# Mutations at a nanobody interface with GreA

The target was transcription elongation factor GreA from Eubacteriales.

Target sequence: MAENKRLVVTREGLQKMKEELEYKETTEKMRIAEQLKVAISYGDLSENAEYDAAKNDQAALEQRITELRAMIENAVVVDESKINTDAVNFGTRVTIVDVDDEDEEEEEYVIVGTSESDPANGKLSNESPVGAALIGAHIGETVTAVTPGGVRRLRVVNIAL

Starting nanobody (numbered sequentially, not by an antibody scheme): EVQLVESGGGLVQAGGSLGLSCSASGLSISRYRMGWYRQAPGKQREFVARIRINGKAKYADTVKGRFTISRDNAKNTVYLQMNSLKPEDTAVYYCSSYNFIVGEYWGQGTLVTVSS

Co-folded model of the target and the binder:
Amino acid sequence: MAENKRLVVTREGLQKMKEELEYKETTEKMRIAEQLKVAISYGDLSENAEYDAAKNDQAALEQRITELRAMIENAVVVDESKINTDAVNFGTRVTIVDVDDEDEEEEEYVIVGTSESDPANGKLSNESPVGAALIGAHIGETVTAVTPGGVRRLRVVNIAL
Amino acid sequence: EVQLVESGGGLVQAGGSLGLSCSASGLSISRYRMGWYRQAPGKQREFVARIRINGKAKYADTVKGRFTISRDNAKNTVYLQMNSLKPEDTAVYYCSSYNFIVGEYWGQGTLVTVSS
């Protein structure tokens, strides 16, 4: 089988995933199980919208639990205090420029995990096409990345915390 | 759910002035190049002005010295001050935003009519 893709996270990020998993395996499971029990007590499952909604919620919950377990199993914890800025990595603040851009506009992004991604506000997933292309790049290095506007050549101008 | 909403368009006499505003929601304009474009009936949309993240502005030759673009990041709003207006400035004016990652967003436009 192909090797599972590693998910680079902070200690805090991993803890949040574990807390979400615990909440979903306990509290949400119990809540949905109670909803199902109440719906079944009405006795007419063929016309029971509450039962159908609860079953759909149950399926979504189980899918999310499976995802969280896989993410936690494949997580590689990065000590944020030991993140160096020699290369772009999870947790670094990277400044990039499109080498073909006549304005030479510099744009700044923090590399985050997919669950924290918000590219419109400068939080770029390490698994996105651009984020993945930037991982491992040094200051002065140009990477090729796919963006909504096409393939771009982006030069790393600065790396910081 | 990004929205750019232009306002301030209307009818103005040649030689007059008009100020346009573009209010943004769903993004912080401080992270974007912001711009104004215009489209006259039967013509292609054309560049008017652009303001960079660092505040530096660029203008089309046809509007230099008459138009001023500015940004107020705290109000999340971009402005276009238009002075010494000519009938040739008649167009629908569009606000735009751009960065490498998300690409372009466009407003719905505001009509400016300059009468002779």

All structures and binding outcomes here were predicted in silico, not measured.

## CDR1 and CDR3

The first design combined Ser28→Thr in CDR1 with Tyr98→Phe in CDR3, and its predicted binding resembled that of the starting nanobody. Thr28 formed a hydrogen bond to target Asn121, which serine had only grazed, while removal of the tyrosine hydroxyl cost a hydrogen bond to target Arg152. Gain and loss may have cancelled, and the starting sequence remained the current lead.

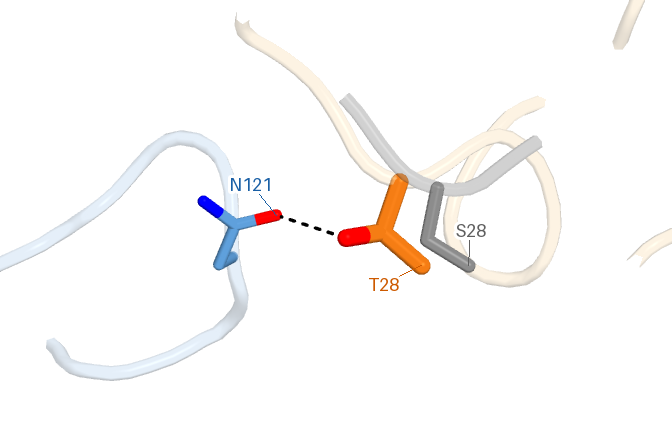
Ser28→Thr beside target Asn121, with the old side chain in gray, the new one in orange and the target in blue. Each close-up shows one of several predicted models, with close polar atoms joined by dashes; the description keeps to bonds found in a majority of the models.

Applied together, Arg31→Lys, Tyr32→Phe, Asn54→Arg and Tyr98→Arg were predicted to be neutral for binding and were not kept. Arg54 in CDR2 gained a salt bridge to target Glu106. Against this, the other mutated positions lost hydrogen bonds to target Glu108, Ala120 and Arg152, and Lys31 lay near the like charge of target Arg93.

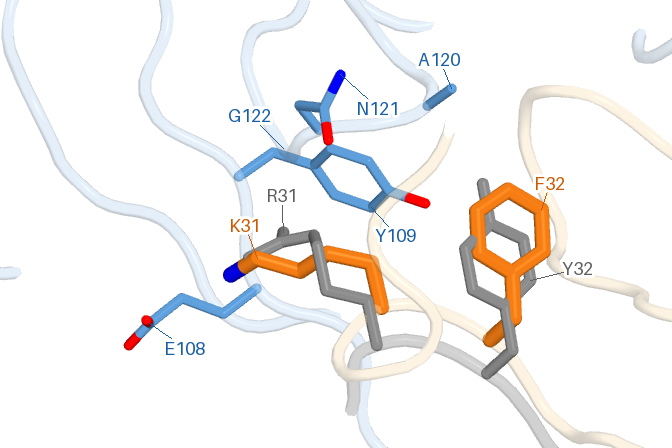
Arg31→Lys and Tyr32→Phe with target Glu108, Ala120, Asn121 and Gly122.

In the Asn99→Tyr design, the modelled interaction was greatly weakened. Asn99 in CDR3 had rested against target Glu107 and hydrogen-bonded to target Tyr109, whereas tyrosine made only glancing contacts. The site probably suited a small polar amide better than a bulky ring.

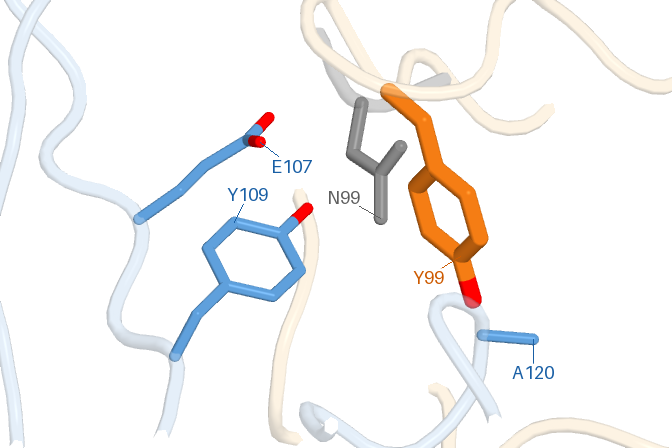
Asn99→Tyr with target Glu107, Tyr109 and Ala120.

The combination of Ser28→Thr, Tyr98→Phe, Phe100→His and Ile101→Val enhanced predicted affinity and became the current lead. Phe100 had lain against target Ile96, Val97, Asp98 and Glu107. Histidine kept the backbone hydrogen bond to target Glu107 and added side-chain bonds to both acids, which a phenyl ring cannot do. Val101 retained contact with target Tyr109 and Val130 and also reached target Leu124, while Thr28 bonded to target Asn121. Because the mutations at 28 and 98 had been neutral as a pair, those at 100 and 101 were the likelier source of the gain, although neither was isolated.

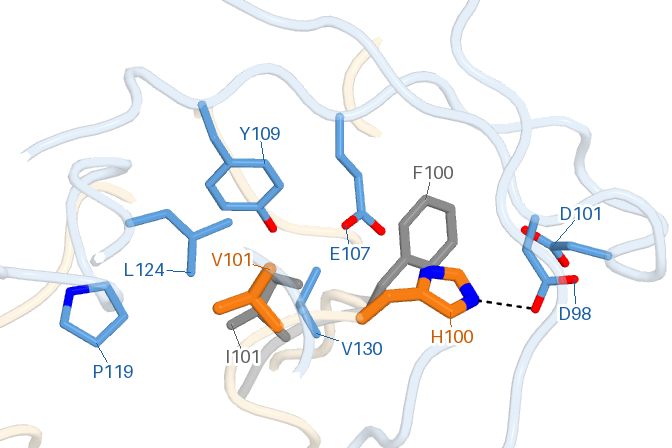
Phe100→His and Ile101→Val with target Asp98, Glu107, Tyr109, Leu124 and Val130.

## CDR2 and the acidic target loop

For Arg52→Lys with Lys58→Glu, the model indicated improved binding, and both mutations were carried forward. Lys52 still lay against target Asp103 and Glu105, but formed a salt bridge with Asp103 where arginine had bonded to its backbone. Position 58 lost its salt bridge to target Glu102 and now placed a negative charge near target Asp103, and binder Arg50 lost its salt bridges too. These contacts did not readily explain the improvement.

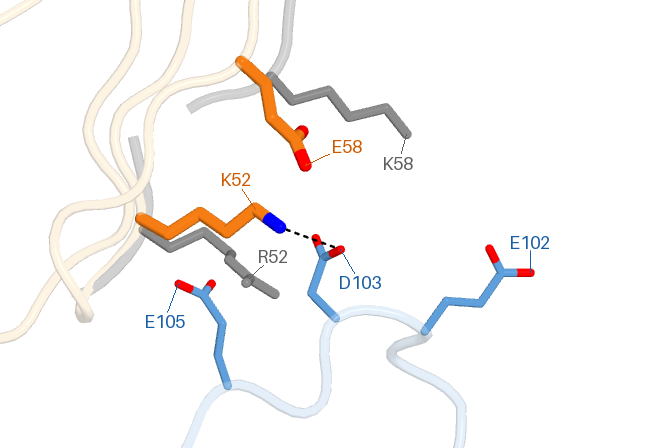
Arg52→Lys and Lys58→Glu with target Glu102, Asp103 and Glu105.

## The target's Ala120 loop and acidic surface

Predicted binding by the design carrying Gly26→Asn, Tyr32→Val, Ile53→Val and His100→Asp fell far behind that of the current lead. Contacts at 26 and 53 changed little, but Val32 lost tyrosine's hold on target Ala120. Asp100 formed a salt bridge with target Arg152 while giving up histidine's contacts with target Asp98, Asp101 and Glu107. Repulsion from those acids was plausible, though no single mutation could be blamed.

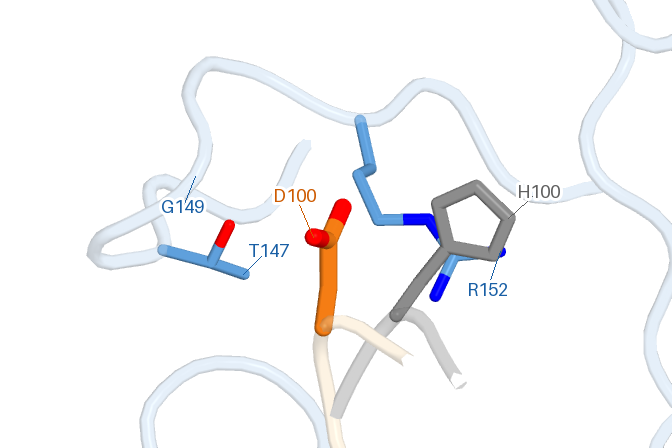
His100→Asp with target Thr147, Gly149 and Arg152, the earlier binder superposed on the new pose.

Introduced together, Thr28→Glu and Phe98→Ile were predicted to be strongly detrimental to binding. Glu28 kept the backbone hydrogen bond to target Asn121 but lost the one made by the threonine hydroxyl. Position 98 had little target contact before or after, so any effect there was probably indirect, perhaps through CDR3 shape, since binder His100 no longer packed against target Glu107.

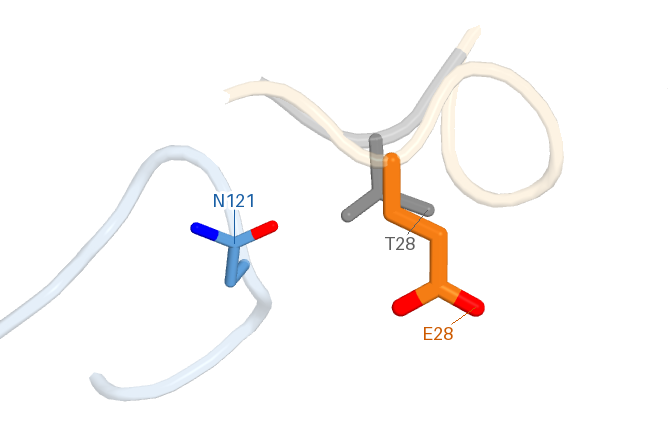
Thr28→Glu beside target Asn121.

With Tyr32→Phe alone, the computed interaction was strengthened, and this design became the current lead. The ring stayed against target Ala120 but lost its hydrogen bond to that residue's backbone. New backbone hydrogen bonds joined binder Thr28 to target Ala120 and binder His100 to target Arg152, suggesting that the loops settled better without the hydroxyl. In the earlier, neutral design containing Phe32, the accompanying mutations or different background may have masked this benefit.

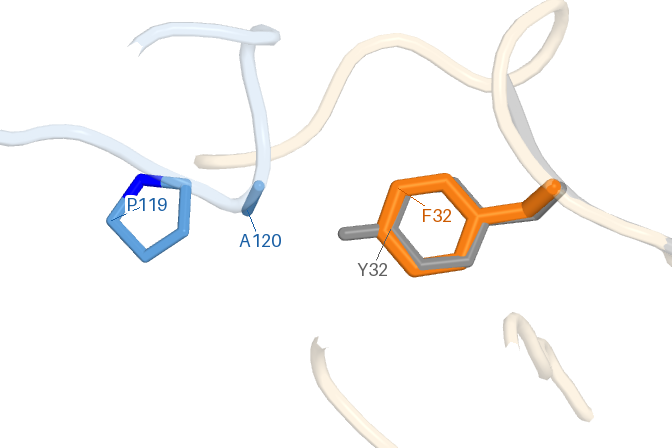
Tyr32→Phe with target Pro119 and Ala120.

The Ile53→Arg mutation in CDR2 reduced predicted affinity. Arginine kept the backbone hydrogen bond to target Glu105 and added a bond to the backbone of target Glu106. However, isoleucine's packing against Glu105 was lost, as was the bond between binder Thr28 and target Ala120. Nearby acids evidently did not guarantee a benefit from added positive charge.

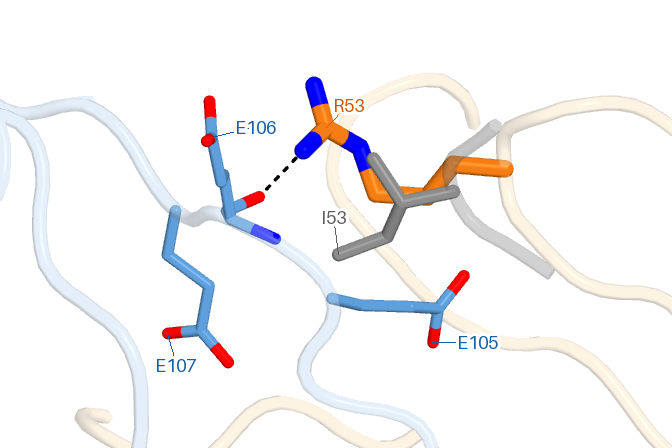
Ile53→Arg with target Glu105, Glu106 and Glu107.

For Leu27→Phe in CDR1, the model returned impaired binding. Leucine had packed against target Ala120, whereas phenylalanine only brushed it and neighbouring Asn121. Both backbone hydrogen bonds that had arrived with Phe32 disappeared, suggesting that the larger ring disturbed the seating of the binder.

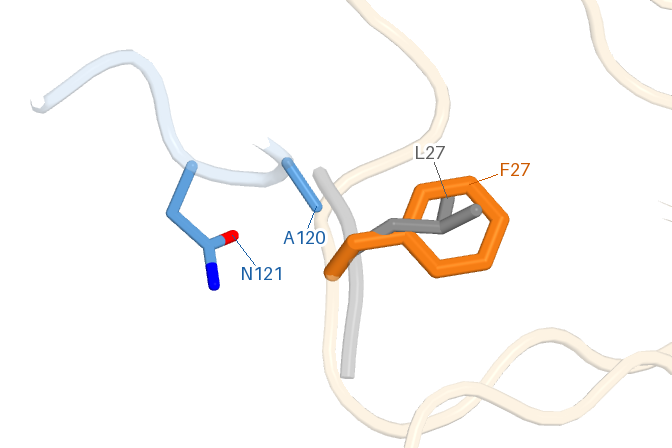
Leu27→Phe with target Ala120 and Asn121.

Predicted binding by the Phe32→Ser design trailed that of the current lead. Serine made no stable contact where the ring had covered target Ala120, and binder Gly26 lost its hydrogen bond to target Asn121. New CDR3 contacts did not make up the difference. As with Val32, the side chain appeared too short to replace an aromatic ring.

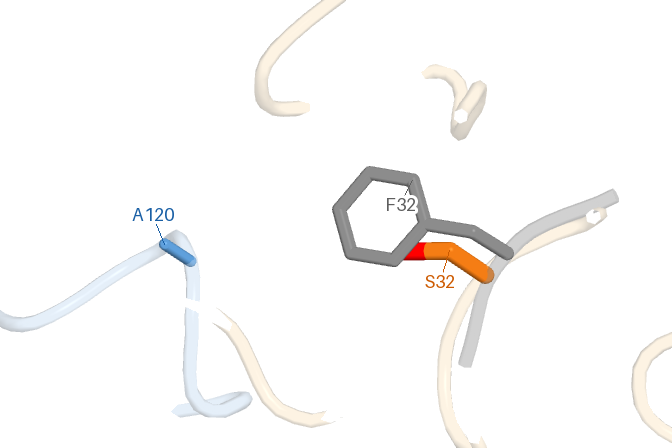
Phe32→Ser beside target Ala120.

In this binder, Gly26→His was predicted to be neutral for binding, and glycine was retained. Both residues bonded to target Asn121 through their backbone, which probably explained why the added side chain mattered little.

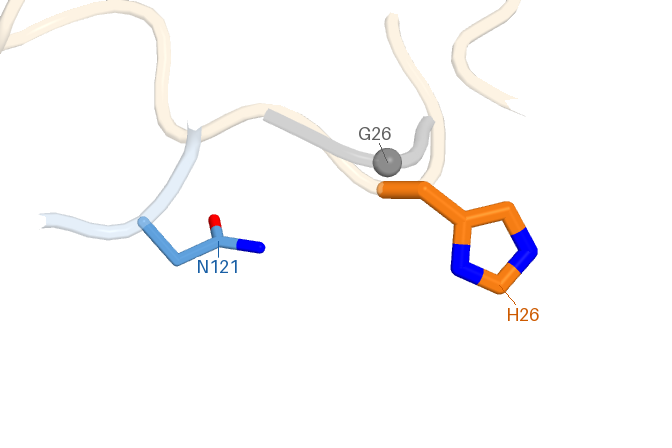
Gly26→His beside target Asn121.

## Contacts across the three CDRs

In the design with Ile53→Lys and Val102→Met, the modelled interaction was severely weakened. Lys53 preserved isoleucine's contacts with target Glu105 and bonded to the backbone of target Glu106. Met102 in CDR3 extended valine's contact with target Pro119 to Ala120. Despite these local gains, the backbone bonds from binder Thr28 to target Ala120 and from binder His100 to target Arg152 were lost again. The longer side chains may have shifted the binder, but the contacts hardly accounted for so large a drop.

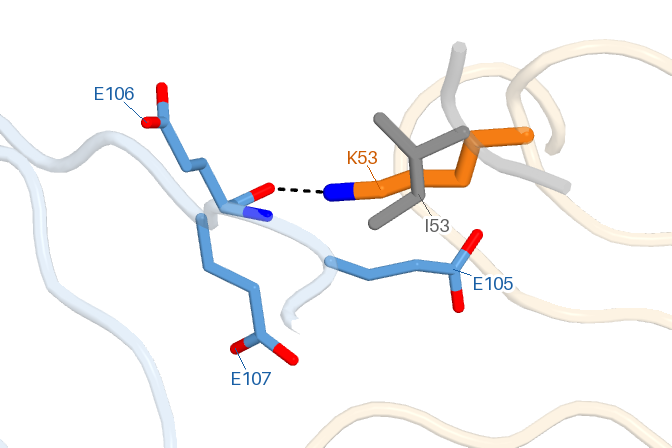
Ile53→Lys with target Glu105, Glu106 and Glu107.

The paired reversions Thr28→Ser and Lys52→Arg lowered predicted affinity. Arg52 formed salt bridges with both target Asp103 and Glu105, although binder Arg33 lost its own bridge to Asp103. Ser28 kept only the backbone bond to target Asn121, losing threonine's side-chain bond and its link to target Ala120. Threonine's branched side chain may have helped to order CDR1, but the two mutations were not separated.

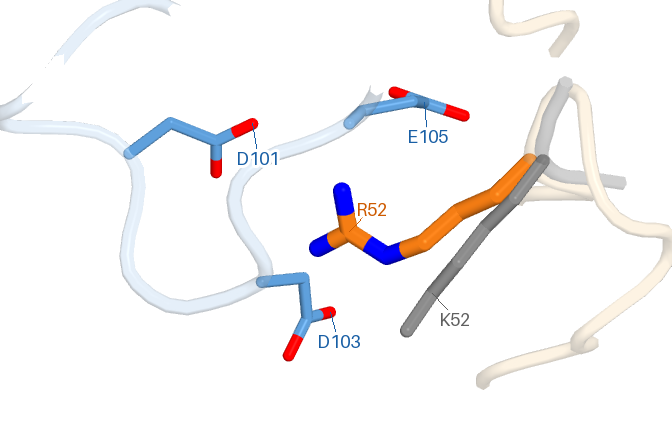
Lys52→Arg with target Asp101, Asp103 and Glu105.

Model output for His100→Thr with Val101→Phe showed greatly impaired binding. Phe101 kept valine's partners and also reached target Ile96, Glu107 and Leu154. Thr100 still hydrogen-bonded to target Glu107 but lacked histidine's contacts with target Asp98, Asp101 and Arg152. Loss of the imidazole, excess bulk at 101, or both could have been responsible.

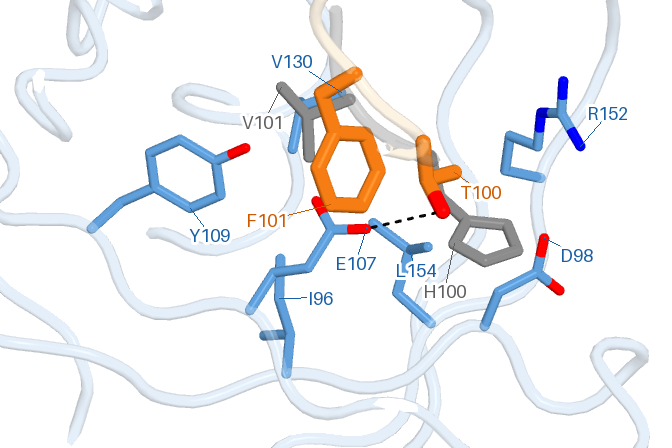
His100→Thr and Val101→Phe with target Ile96, Asp98, Glu107, Tyr109, Val130, Arg152 and Leu154.

Predicted binding by the design combining Gly26→Phe and Asn99→Tyr lagged far behind that of the current lead. Gly26 had bonded to target Asn121, and Asn99 had engaged target Glu107 and Tyr109. The mutant could not be placed reliably on GreA, so its contacts were not interpretable, but the result agreed with that for Asn99→Tyr alone.

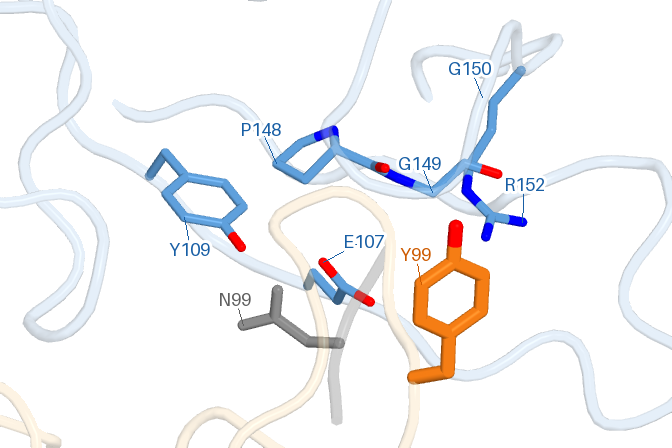
Asn99→Tyr with target Glu107, Tyr109, Pro148 and Arg152, the variant superposed on the earlier design's pose.

## The interface as a whole

The best design carried Ser28→Thr, Tyr32→Phe, Arg52→Lys, Lys58→Glu, Tyr98→Phe, Phe100→His and Ile101→Val. Its interface was modelled with confidence, and its predicted binding far surpassed that of the starting nanobody.

Final sequence: EVQLVESGGGLVQAGGSLGLSCSASGLTISRFRMGWYRQAPGKQREFVARIKINGKAEYADTVKGRFTISRDNAKNTVYLQMNSLKPEDTAVYYCSSFNHVVGEYWGQGTLVTVSS

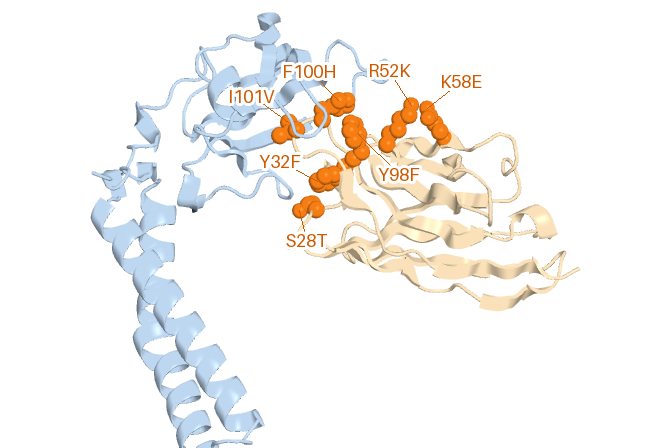
The final complex, with GreA in pale blue, the nanobody in pale orange and side chains that differ from the start as orange spheres.

In CDR3, the predictions favored compact side chains matched to a mixed polar and nonpolar surface. These were Asn99 bonding to target Tyr109, His100 among target Asp98, Asp101, Glu107 and Arg152, and valines at 101 and 102 against target Tyr109, Val130 and Pro119. In CDR1, they favored a close fit to target Ala120 and Asn121, provided by aliphatic Leu27, hydrogen-bonding Thr28 and an aromatic ring without a hydroxyl at 32. The acidic target loop from Asp101 to Glu105 was met by the binder's basic Arg33 and Lys52, with nonpolar Ile53 alongside.

The predictions disfavored tyrosine at binder position 99, phenylalanine at 27, serine at 32 and arginine at 53. Acids at 28 or 100 and bulkier residues at 101 or 102 also accompanied large predicted losses, though they were tested only in combinations. Extra local contacts or charge pairs often failed to help when backbone hydrogen bonds to target Ala120 or Arg152 were lost.